The target is a LuxR C-terminal-related transcriptional regulator from Cytophagales, possibly a single domain of it: MRKIKEEVVLTSREKEVLGLILKEFTAREIADKLFIAQSTVETHRKNLIHKTGVRNTMGLVKYGVEHGF

The starting binder is an antibody Fv: VH: EVQLQQPGPVLVKPGPSVKISCKASGFTFTEYVIHWVKQSHGKSLEWIGLVNLEDLETYYNQQFKGKATLTVDTSSSTAYMDLNSLTSEDSAVYYCTRTKSGEQYMDVWGTGTTVTVSS VL: QIVLTQSPALMAASPGEKVTITCSVSSSVSTEYFHWYQQKSETSPKPWIYGASNLASGVPVRFSGSGSGTSYSLTISSMEAEDAATYYCQQKRGHQLTFGGGTKLEIK

The predicted pose of the binder on its target:
Amino acid sequence: MRKIKEEVVLTSREKEVLGLILKEFTAREIADKLFIAQSTVETHRKNLIHKTGVRNTMGLVKYGVEHGF
Amino acid sequence: EVQLQQPGPVLVKPGPSVKISCKASGFTFTEYVIHWVKQSHGKSLEWIGLVNLEDLETYYNQQFKGKATLTVDTSSSTAYMDLNSLTSEDSAVYYCTRTKSGEQYMDVWGTGTTVTVSS
Amino acid sequence: QIVLTQSPALMAASPGEKVTITCSVSSSVSTEYFHWYQQKSETSPKPWIYGASNLASGVPVRFSGSGSGTSYSLTISSMEAEDAATYYCQQKRGHQLTFGGGTKLEIK
């Protein structure tokens, strides 16, 4: 039996970054596109990993596809 | 309605500084990047720099480092540009303009502020 | 710093003529980061063509953009009096932006 999961609440920017990861943009390309530092992109990626409970960027891709991002 | 409001023309003496405001209305200020652009009389547009309100990072055209300082007041949705050590070379129209997150072009421009530095 | 060179600096065209304005970039840039702006006398610039080839909202379909790498163009298929303006190209690389010198287009 699967545990009942609480709904993940992603910020508007986290959703945008996840969408760009799904399009296979690198951290540098995401930073360029959004006019932010690469370290800011990495912070969003870490927050995405934490909030979704996945293990890495591959997990984020799987998560995004499964949830219609 | 989406607006970037700038003050009207200013006349200043050489030497001191001037601070130009850019008040945003009609959109969520912190979702955008604010750029500043100089247009000298009879000349092209020159990009001065930007501030991204998400991470508060600023980036400058190297030609304007030390000349321009970009700041923001998020509580009033206002961006500022401070021009120091004014000379006649600083006489121009100065625009603020925005880029939406994920878009790459300047979609809304301020009304422009004409700065005249006179001796 | 990347330099954009527009050609010609000044031109005139009769109603109905095809107009082509070019912009040469000193090193290759992505089309996503290449744009055109229109500026009429005593007004702020307006977005015109973004991502090299996409028309901004309200831009007539007689306008088109093309190019890649170091060579870009803006074309008006049939000149109209309202198209008289100055056109600027602009590029972005990283967090650095530059504009071309402008092309002033006049109606004959």

The site centres on the target loop Phe35–Ile36–Ala37, bordered by helical residues including Arg13, Glu16, Asp32, Lys33, Thr40 and His44. Binder residues are marked HC (heavy chain) or LC (light chain), and unmarked residues belong to the target. Numbering is sequential along each chain. All structures and binding effects here come from computation rather than experiment. Each step modifies the parent, the best design so far.

## Step 1: HC Q104D

HC Gln104, in CDR-H3, hydrogen-bonds to the Lys33 backbone. With Q104D in place, the binder is predicted to underperform the parent, which is kept. No reliable pose emerges. Aspartate is shorter and cannot donate a hydrogen bond, so it may be unable to replace the amide.

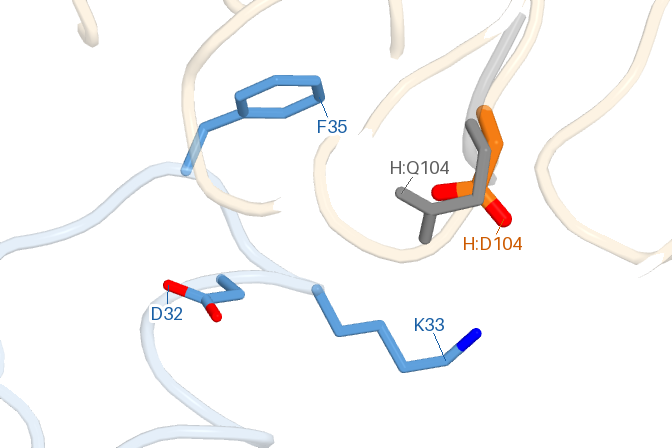
HC Q104D near Asp32, Lys33 and Phe35, with the old side chain gray, the new one orange and target residues blue. Only one of the repeated predictions is pictured each time, with dashes for its possible hydrogen bonds; the text goes by what most predictions agree on, which may be fewer bonds.

## Step 2: HC D55V

HC Asp55, in CDR-H2, lies against Ile36 and Thr40 and hydrogen-bonds to Thr40 and the Ala37 backbone. With valine here, binding is expected to increase, and the variant becomes the parent. HC Val55 keeps the Ile36 contact while HC Glu57 takes over the hydrogen bonds, although HC Glu54 loses its bond to His44. Relieving a crowded group of binder acids may explain the gain.

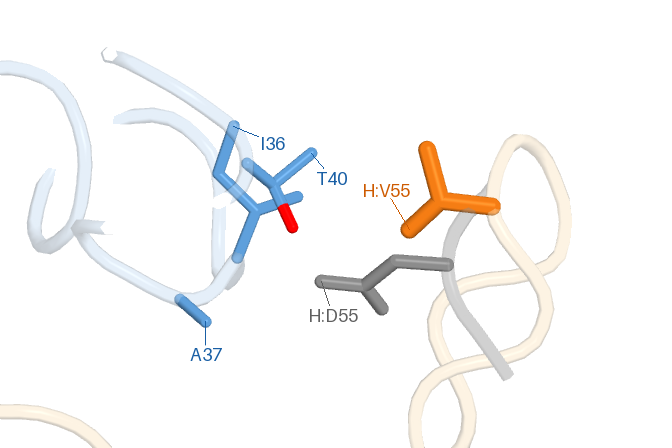
HC D55V beside Ile36, Ala37 and Thr40.

## Step 3: HC G102D + LC K92L

HC Gly102 shares a backbone hydrogen bond with Lys33, while LC Lys92 bonds to the Asp32 backbone and rests against Phe35. Predicted affinity falls sharply, so both substitutions are dropped. The complex cannot be modelled with confidence. Leucine lacks the lysine's donor group and aspartate may strain the loop, but their effects are not separated.

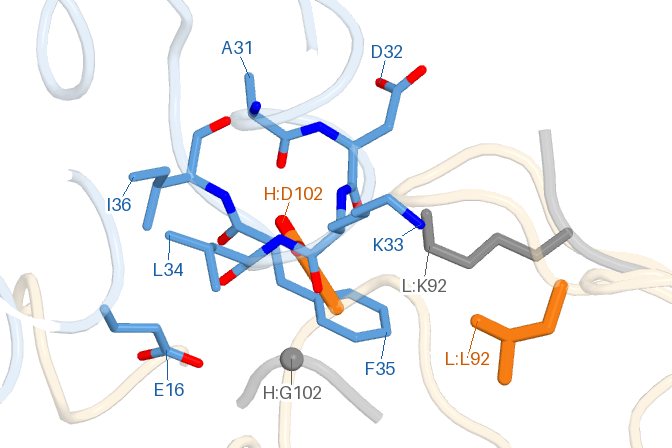
HC G102D + LC K92L overlaid on the parent's pose, near Asp32, Lys33 and Phe35.

## Step 4: HC H35T + Y59D

HC His35 contacts Phe35, and HC Tyr59 hydrogen-bonds to the Ala37 backbone. The modelled consequence for complex formation is a loss, and the parent stands. Neither new residue holds a stable contact, and HC Val55 leaves Ile36. Both replacements are probably too short to reach the target loop.

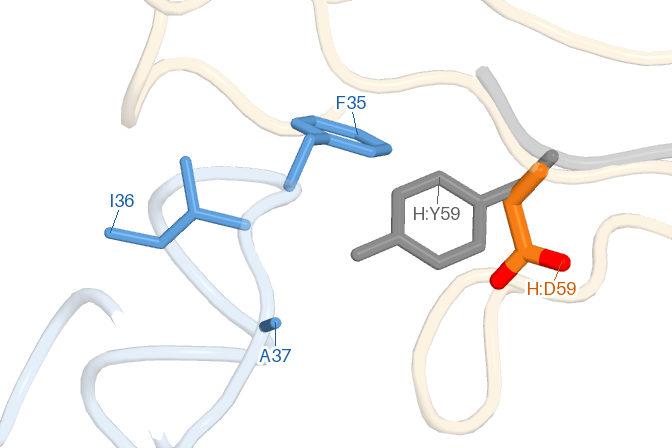
HC Y59D with Phe35, Ile36 and Ala37.

## Step 5: HC E54Y

HC Glu54 lies along Arg13 and forms a salt bridge with it. If tested, E54Y should come out behind the parent, and it is not retained. Its pose is uncertain. Tyrosine may fail because it removes the salt bridge without supplying another charged pairing.

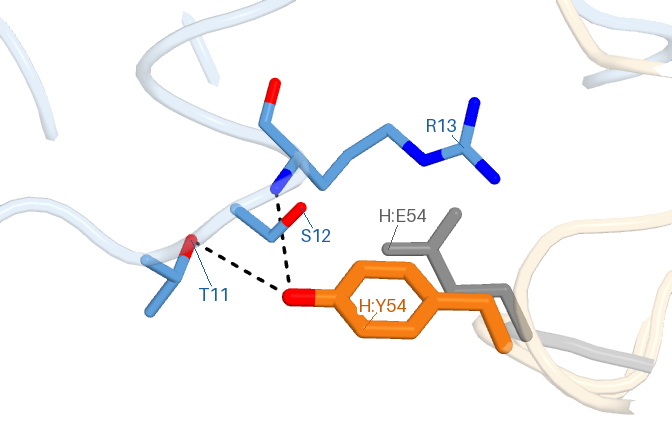
HC E54Y beside Thr11, Ser12 and Arg13.

## Step 6: HC E54K + V55D

HC Glu54 pairs with Arg13, and HC Val55 touches Ile36. With both substitutions in place, the binder is predicted to outperform the parent and replaces it. HC Lys54 forms a salt bridge with Glu16 despite lying near the like-charged Arg13. HC Asp55 takes over the Arg13 bridge, bonds to His44 and still touches Ile36. The pair plausibly succeeds by complementing both target charges, though HC Gly102 loses its bond to Lys33.

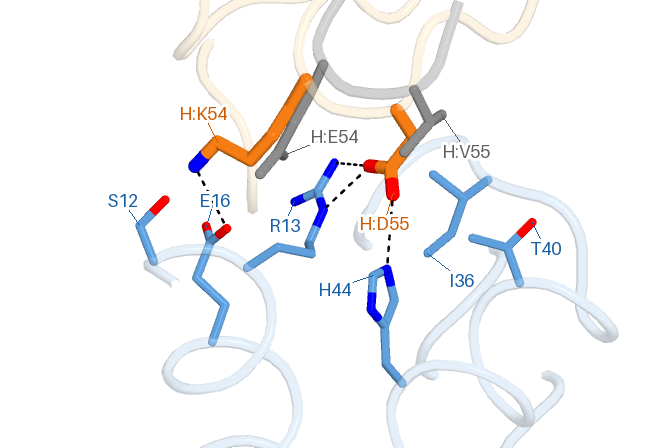
HC E54K + V55D among Arg13, Glu16, Ile36 and His44.

## Step 7: HC G102W

HC Gly102 now only grazes Lys33 and Leu34. With tryptophan here, binding is expected to decrease, so glycine stays. HC Trp102 reaches Leu20, but HC Thr99 loses Phe35 and HC Ser101 loses its bond to Arg13. The bulky ring probably displaces CDR-H3, costing more than the new contact returns.

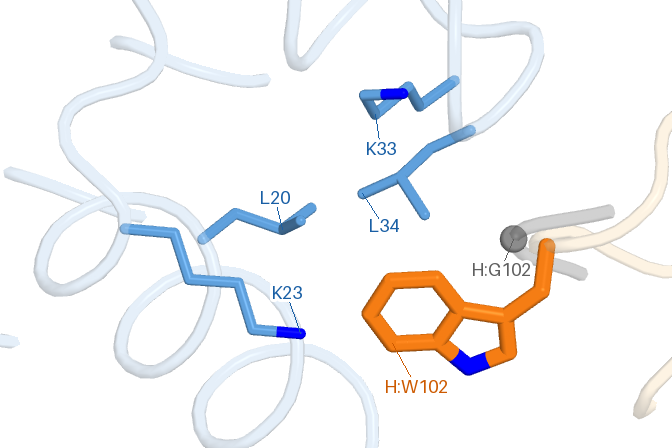
HC G102W near Leu20, Lys23, Lys33 and Leu34.

## Step 8: LC K92I

LC Lys92, in CDR-L3, engages both Phe35 and the Asp32 backbone. Predicted affinity is greatly diminished, and the parent is unchanged. LC Ile92 still touches Phe35 but cannot make the hydrogen bond. Hydrophobic contact alone therefore seems insufficient here, consistent with the leucine variant in step 3.

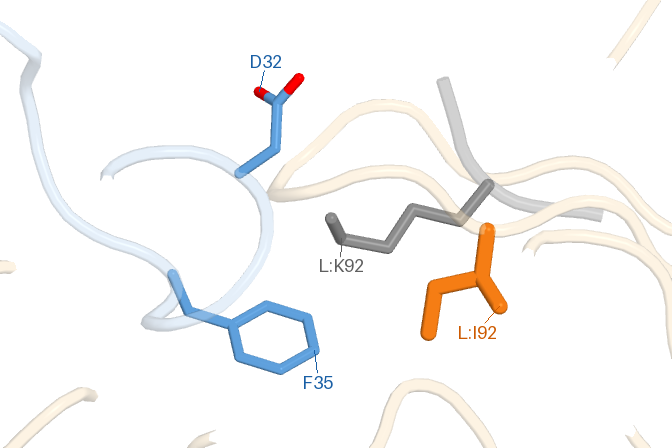
LC K92I beside Asp32 and Phe35.

## Step 9: HC V33F + D55Y

HC Val33 sits against Phe35, while HC Asp55 engages Arg13, Ile36 and His44. The computed result is a large loss, and neither substitution is kept. No dependable pose is found. Phenylalanine may crowd Phe35 and tyrosine gives up the salt bridge, so either could be responsible.

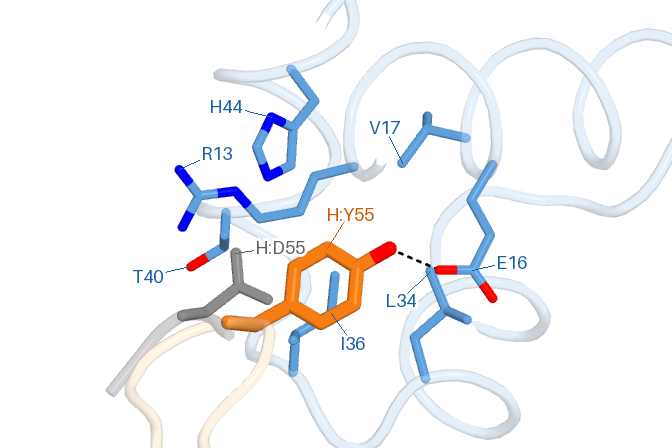
HC D55Y with Arg13, Ile36, Thr40 and His44.

## Step 10: HC D55E

HC Asp55 bridges to Arg13, bonds to His44 and touches Ile36. If tested, D55E should come out ahead of the parent, and it is carried forward. HC Glu55 preserves those interactions and adds close contact with Arg13 and Thr40, while HC Asn52 loses its bond to the Leu34 backbone. The extra methylene probably fills the space better while keeping the carboxylate paired.

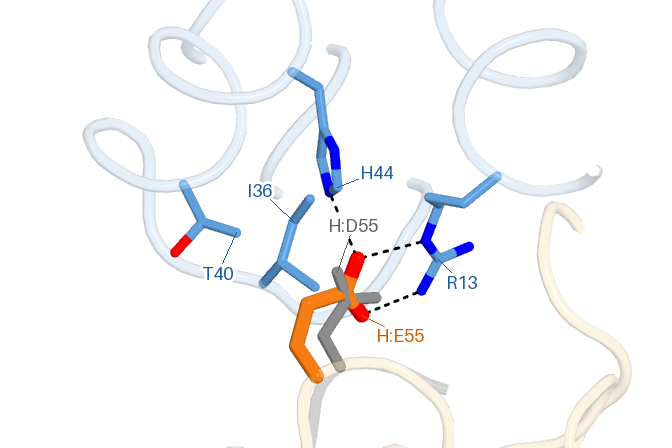
HC D55E among Arg13, Ile36, Thr40 and His44.

## Step 11: HC S101G

HC Ser101 hydrogen-bonds to Arg13 and Glu16. With S101G in place, the binder is predicted to underperform the parent, so serine remains. HC Gly101 merely brushes Lys33, and HC Thr99 loses Phe35. The hydroxyl, both a donor and an acceptor, probably anchors CDR-H3 between the opposite charges.

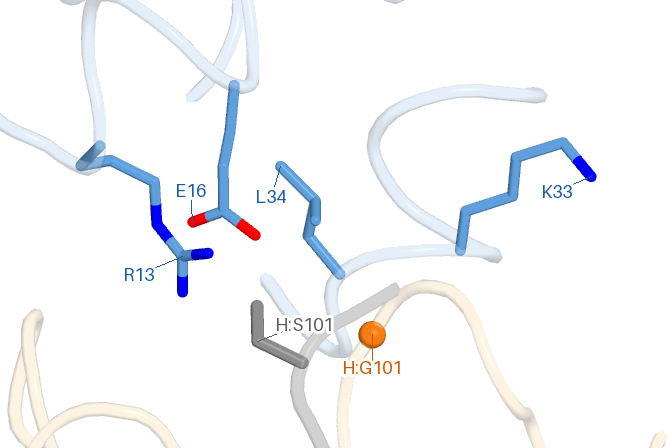
HC S101G near Arg13, Glu16, Lys33 and Leu34.

## Step 12: LC G94K

LC Gly94 has only marginal contact with Asp32. With lysine here, binding is expected to stay about level, and the parent is kept. LC Lys94 remains peripheral and forms no salt bridge. A nearby opposite charge apparently adds little unless the two groups actually pair.

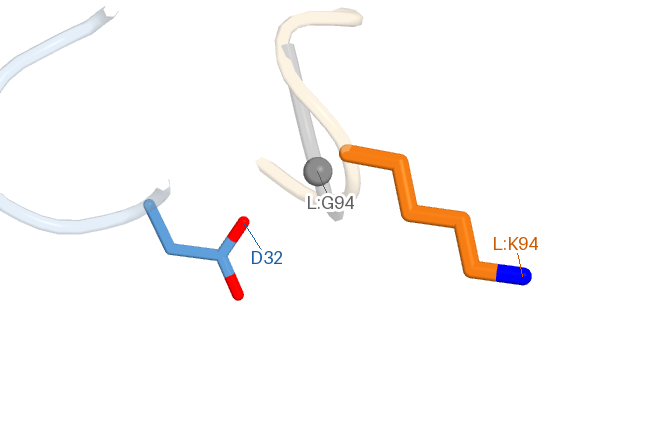
LC G94K near Asp32.

## Step 13: HC E31Y + V33S

In CDR-H1, HC Glu31 lies near the like-charged Glu16, and HC Val33 contacts Phe35. Predicted affinity drops steeply, and the pair is discarded. HC Tyr31 scarcely reaches Ser12, while HC Ser33 only skims Leu34 and Phe35. Weaker packing around Phe35 may outweigh any relief of repulsion, although neither substitution is tried alone.

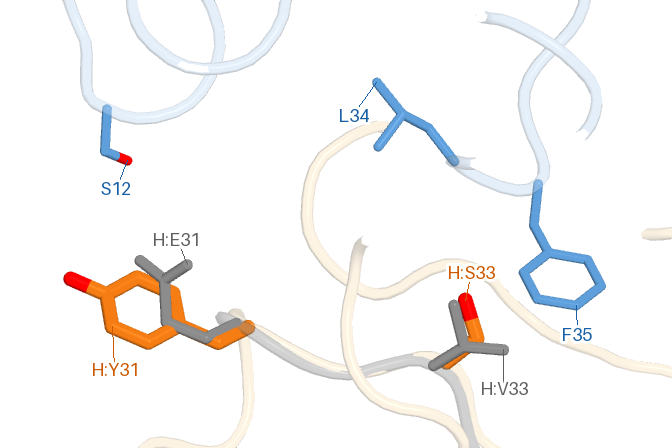
HC E31Y + V33S with Ser12, Leu34 and Phe35.

## Step 14: HC V33W + T99F

HC Val33 and HC Thr99 both line the pocket around Phe35. The modelled effect on complex formation is a large loss, and the parent stands. The variant has no trustworthy pose. Together, the aromatic rings probably fill space that Phe35 needs.

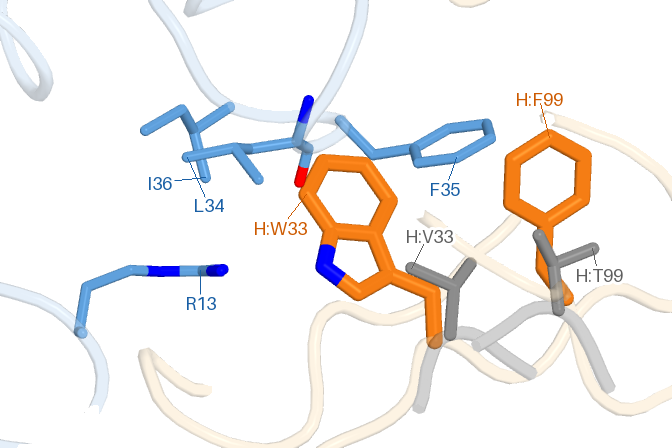
HC V33W + T99F overlaid on the parent's pose, near Arg13, Leu34, Phe35 and Ile36.

## Step 15: HC V33F + LC K92F

HC Val33 and LC Lys92 both flank Phe35, and the lysine also bonds to the Asp32 backbone. If tested, this variant should come out far behind the parent, and it is set aside. Its placement on the target is unresolved. Crowding and loss of the lysine's hydrogen bond are both plausible causes.

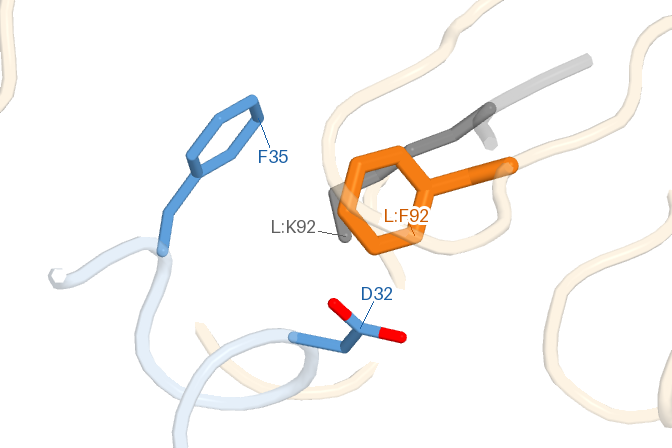
LC K92F beside Asp32 and Phe35.

## Step 16: HC E55D + Y59L

HC Glu55 engages Arg13, Ile36, Thr40 and His44, while HC Tyr59 bonds to the Ala37 backbone. With both substitutions in place, the binder is predicted to underperform the parent by a wide margin, and neither is kept. HC Asp55 retains the same partners, but HC Leu59 trades the hydrogen bond for contact with Ile36. HC Ser101 also loses Glu16, and LC His95 loses Phe35. Reversing step 10 probably accounts for part of the decline, and the missing tyrosine hydroxyl may add to it.

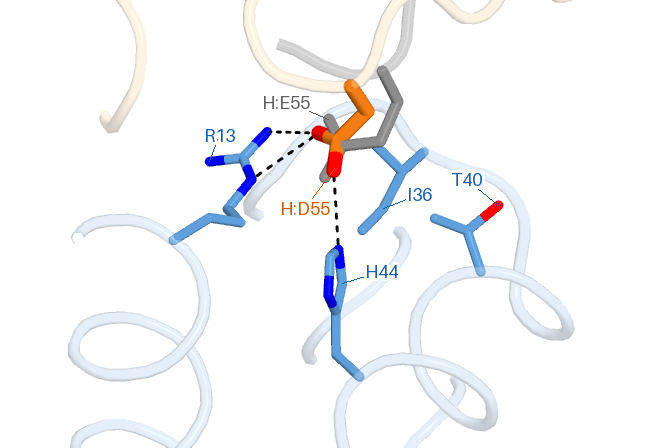
HC E55D among Arg13, Ile36, Thr40 and His44.

## Final design

The best design comes from step 10 and differs from the start by HC E54K + D55E: VH: EVQLQQPGPVLVKPGPSVKISCKASGFTFTEYVIHWVKQSHGKSLEWIGLVNLKELETYYNQQFKGKATLTVDTSSSTAYMDLNSLTSEDSAVYYCTRTKSGEQYMDVWGTGTTVTVSS VL: QIVLTQSPALMAASPGEKVTITCSVSSSVSTEYFHWYQQKSETSPKPWIYGASNLASGVPVRFSGSGSGTSYSLTISSMEAEDAATYYCQQKRGHQLTFGGGTKLEIK

Its interface is modelled with confidence, and it is predicted to bind far better than the starting Fv.

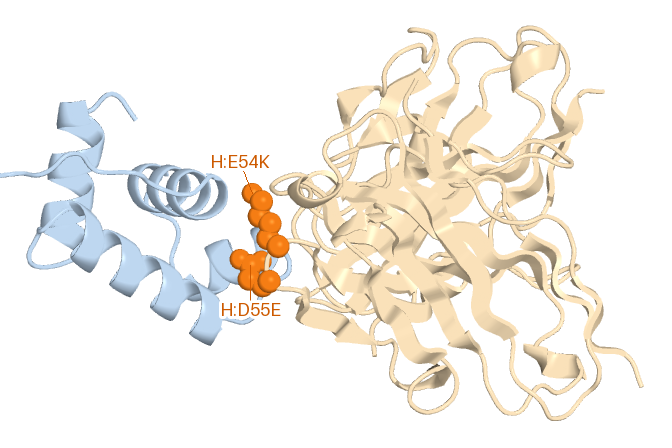
The final complex, with the target pale blue, the binder pale orange and the side chains that differ from the start as orange spheres.

## What the target favors

The predictions favor a pocket for Phe35 built from HC Val33, HC His35, HC Leu50, HC Thr99, LC Lys92 and LC His95. Every variant that alters HC Val33, whether larger or smaller, fares far worse, though always alongside another substitution.

At Arg13 and Glu16, they favor complementary charges in CDR-H2: lysine at HC 54 facing Glu16, and glutamate at HC 55 reaching Arg13 and His44. A small hydroxyl at HC 101 serves both target charges.

The exposed backbone from Asp32 to Ala37 appears to need polar partners, notably LC Lys92, HC Gln104 and probably HC Tyr59. HC Asn52, HC Glu57 and LC His95 also bond there but are not varied.

The predictions argue against aromatic bulk in the Phe35 pocket or at HC 102, hydrophobic replacements for LC Lys92, and shortening side chains that hydrogen-bond to the target.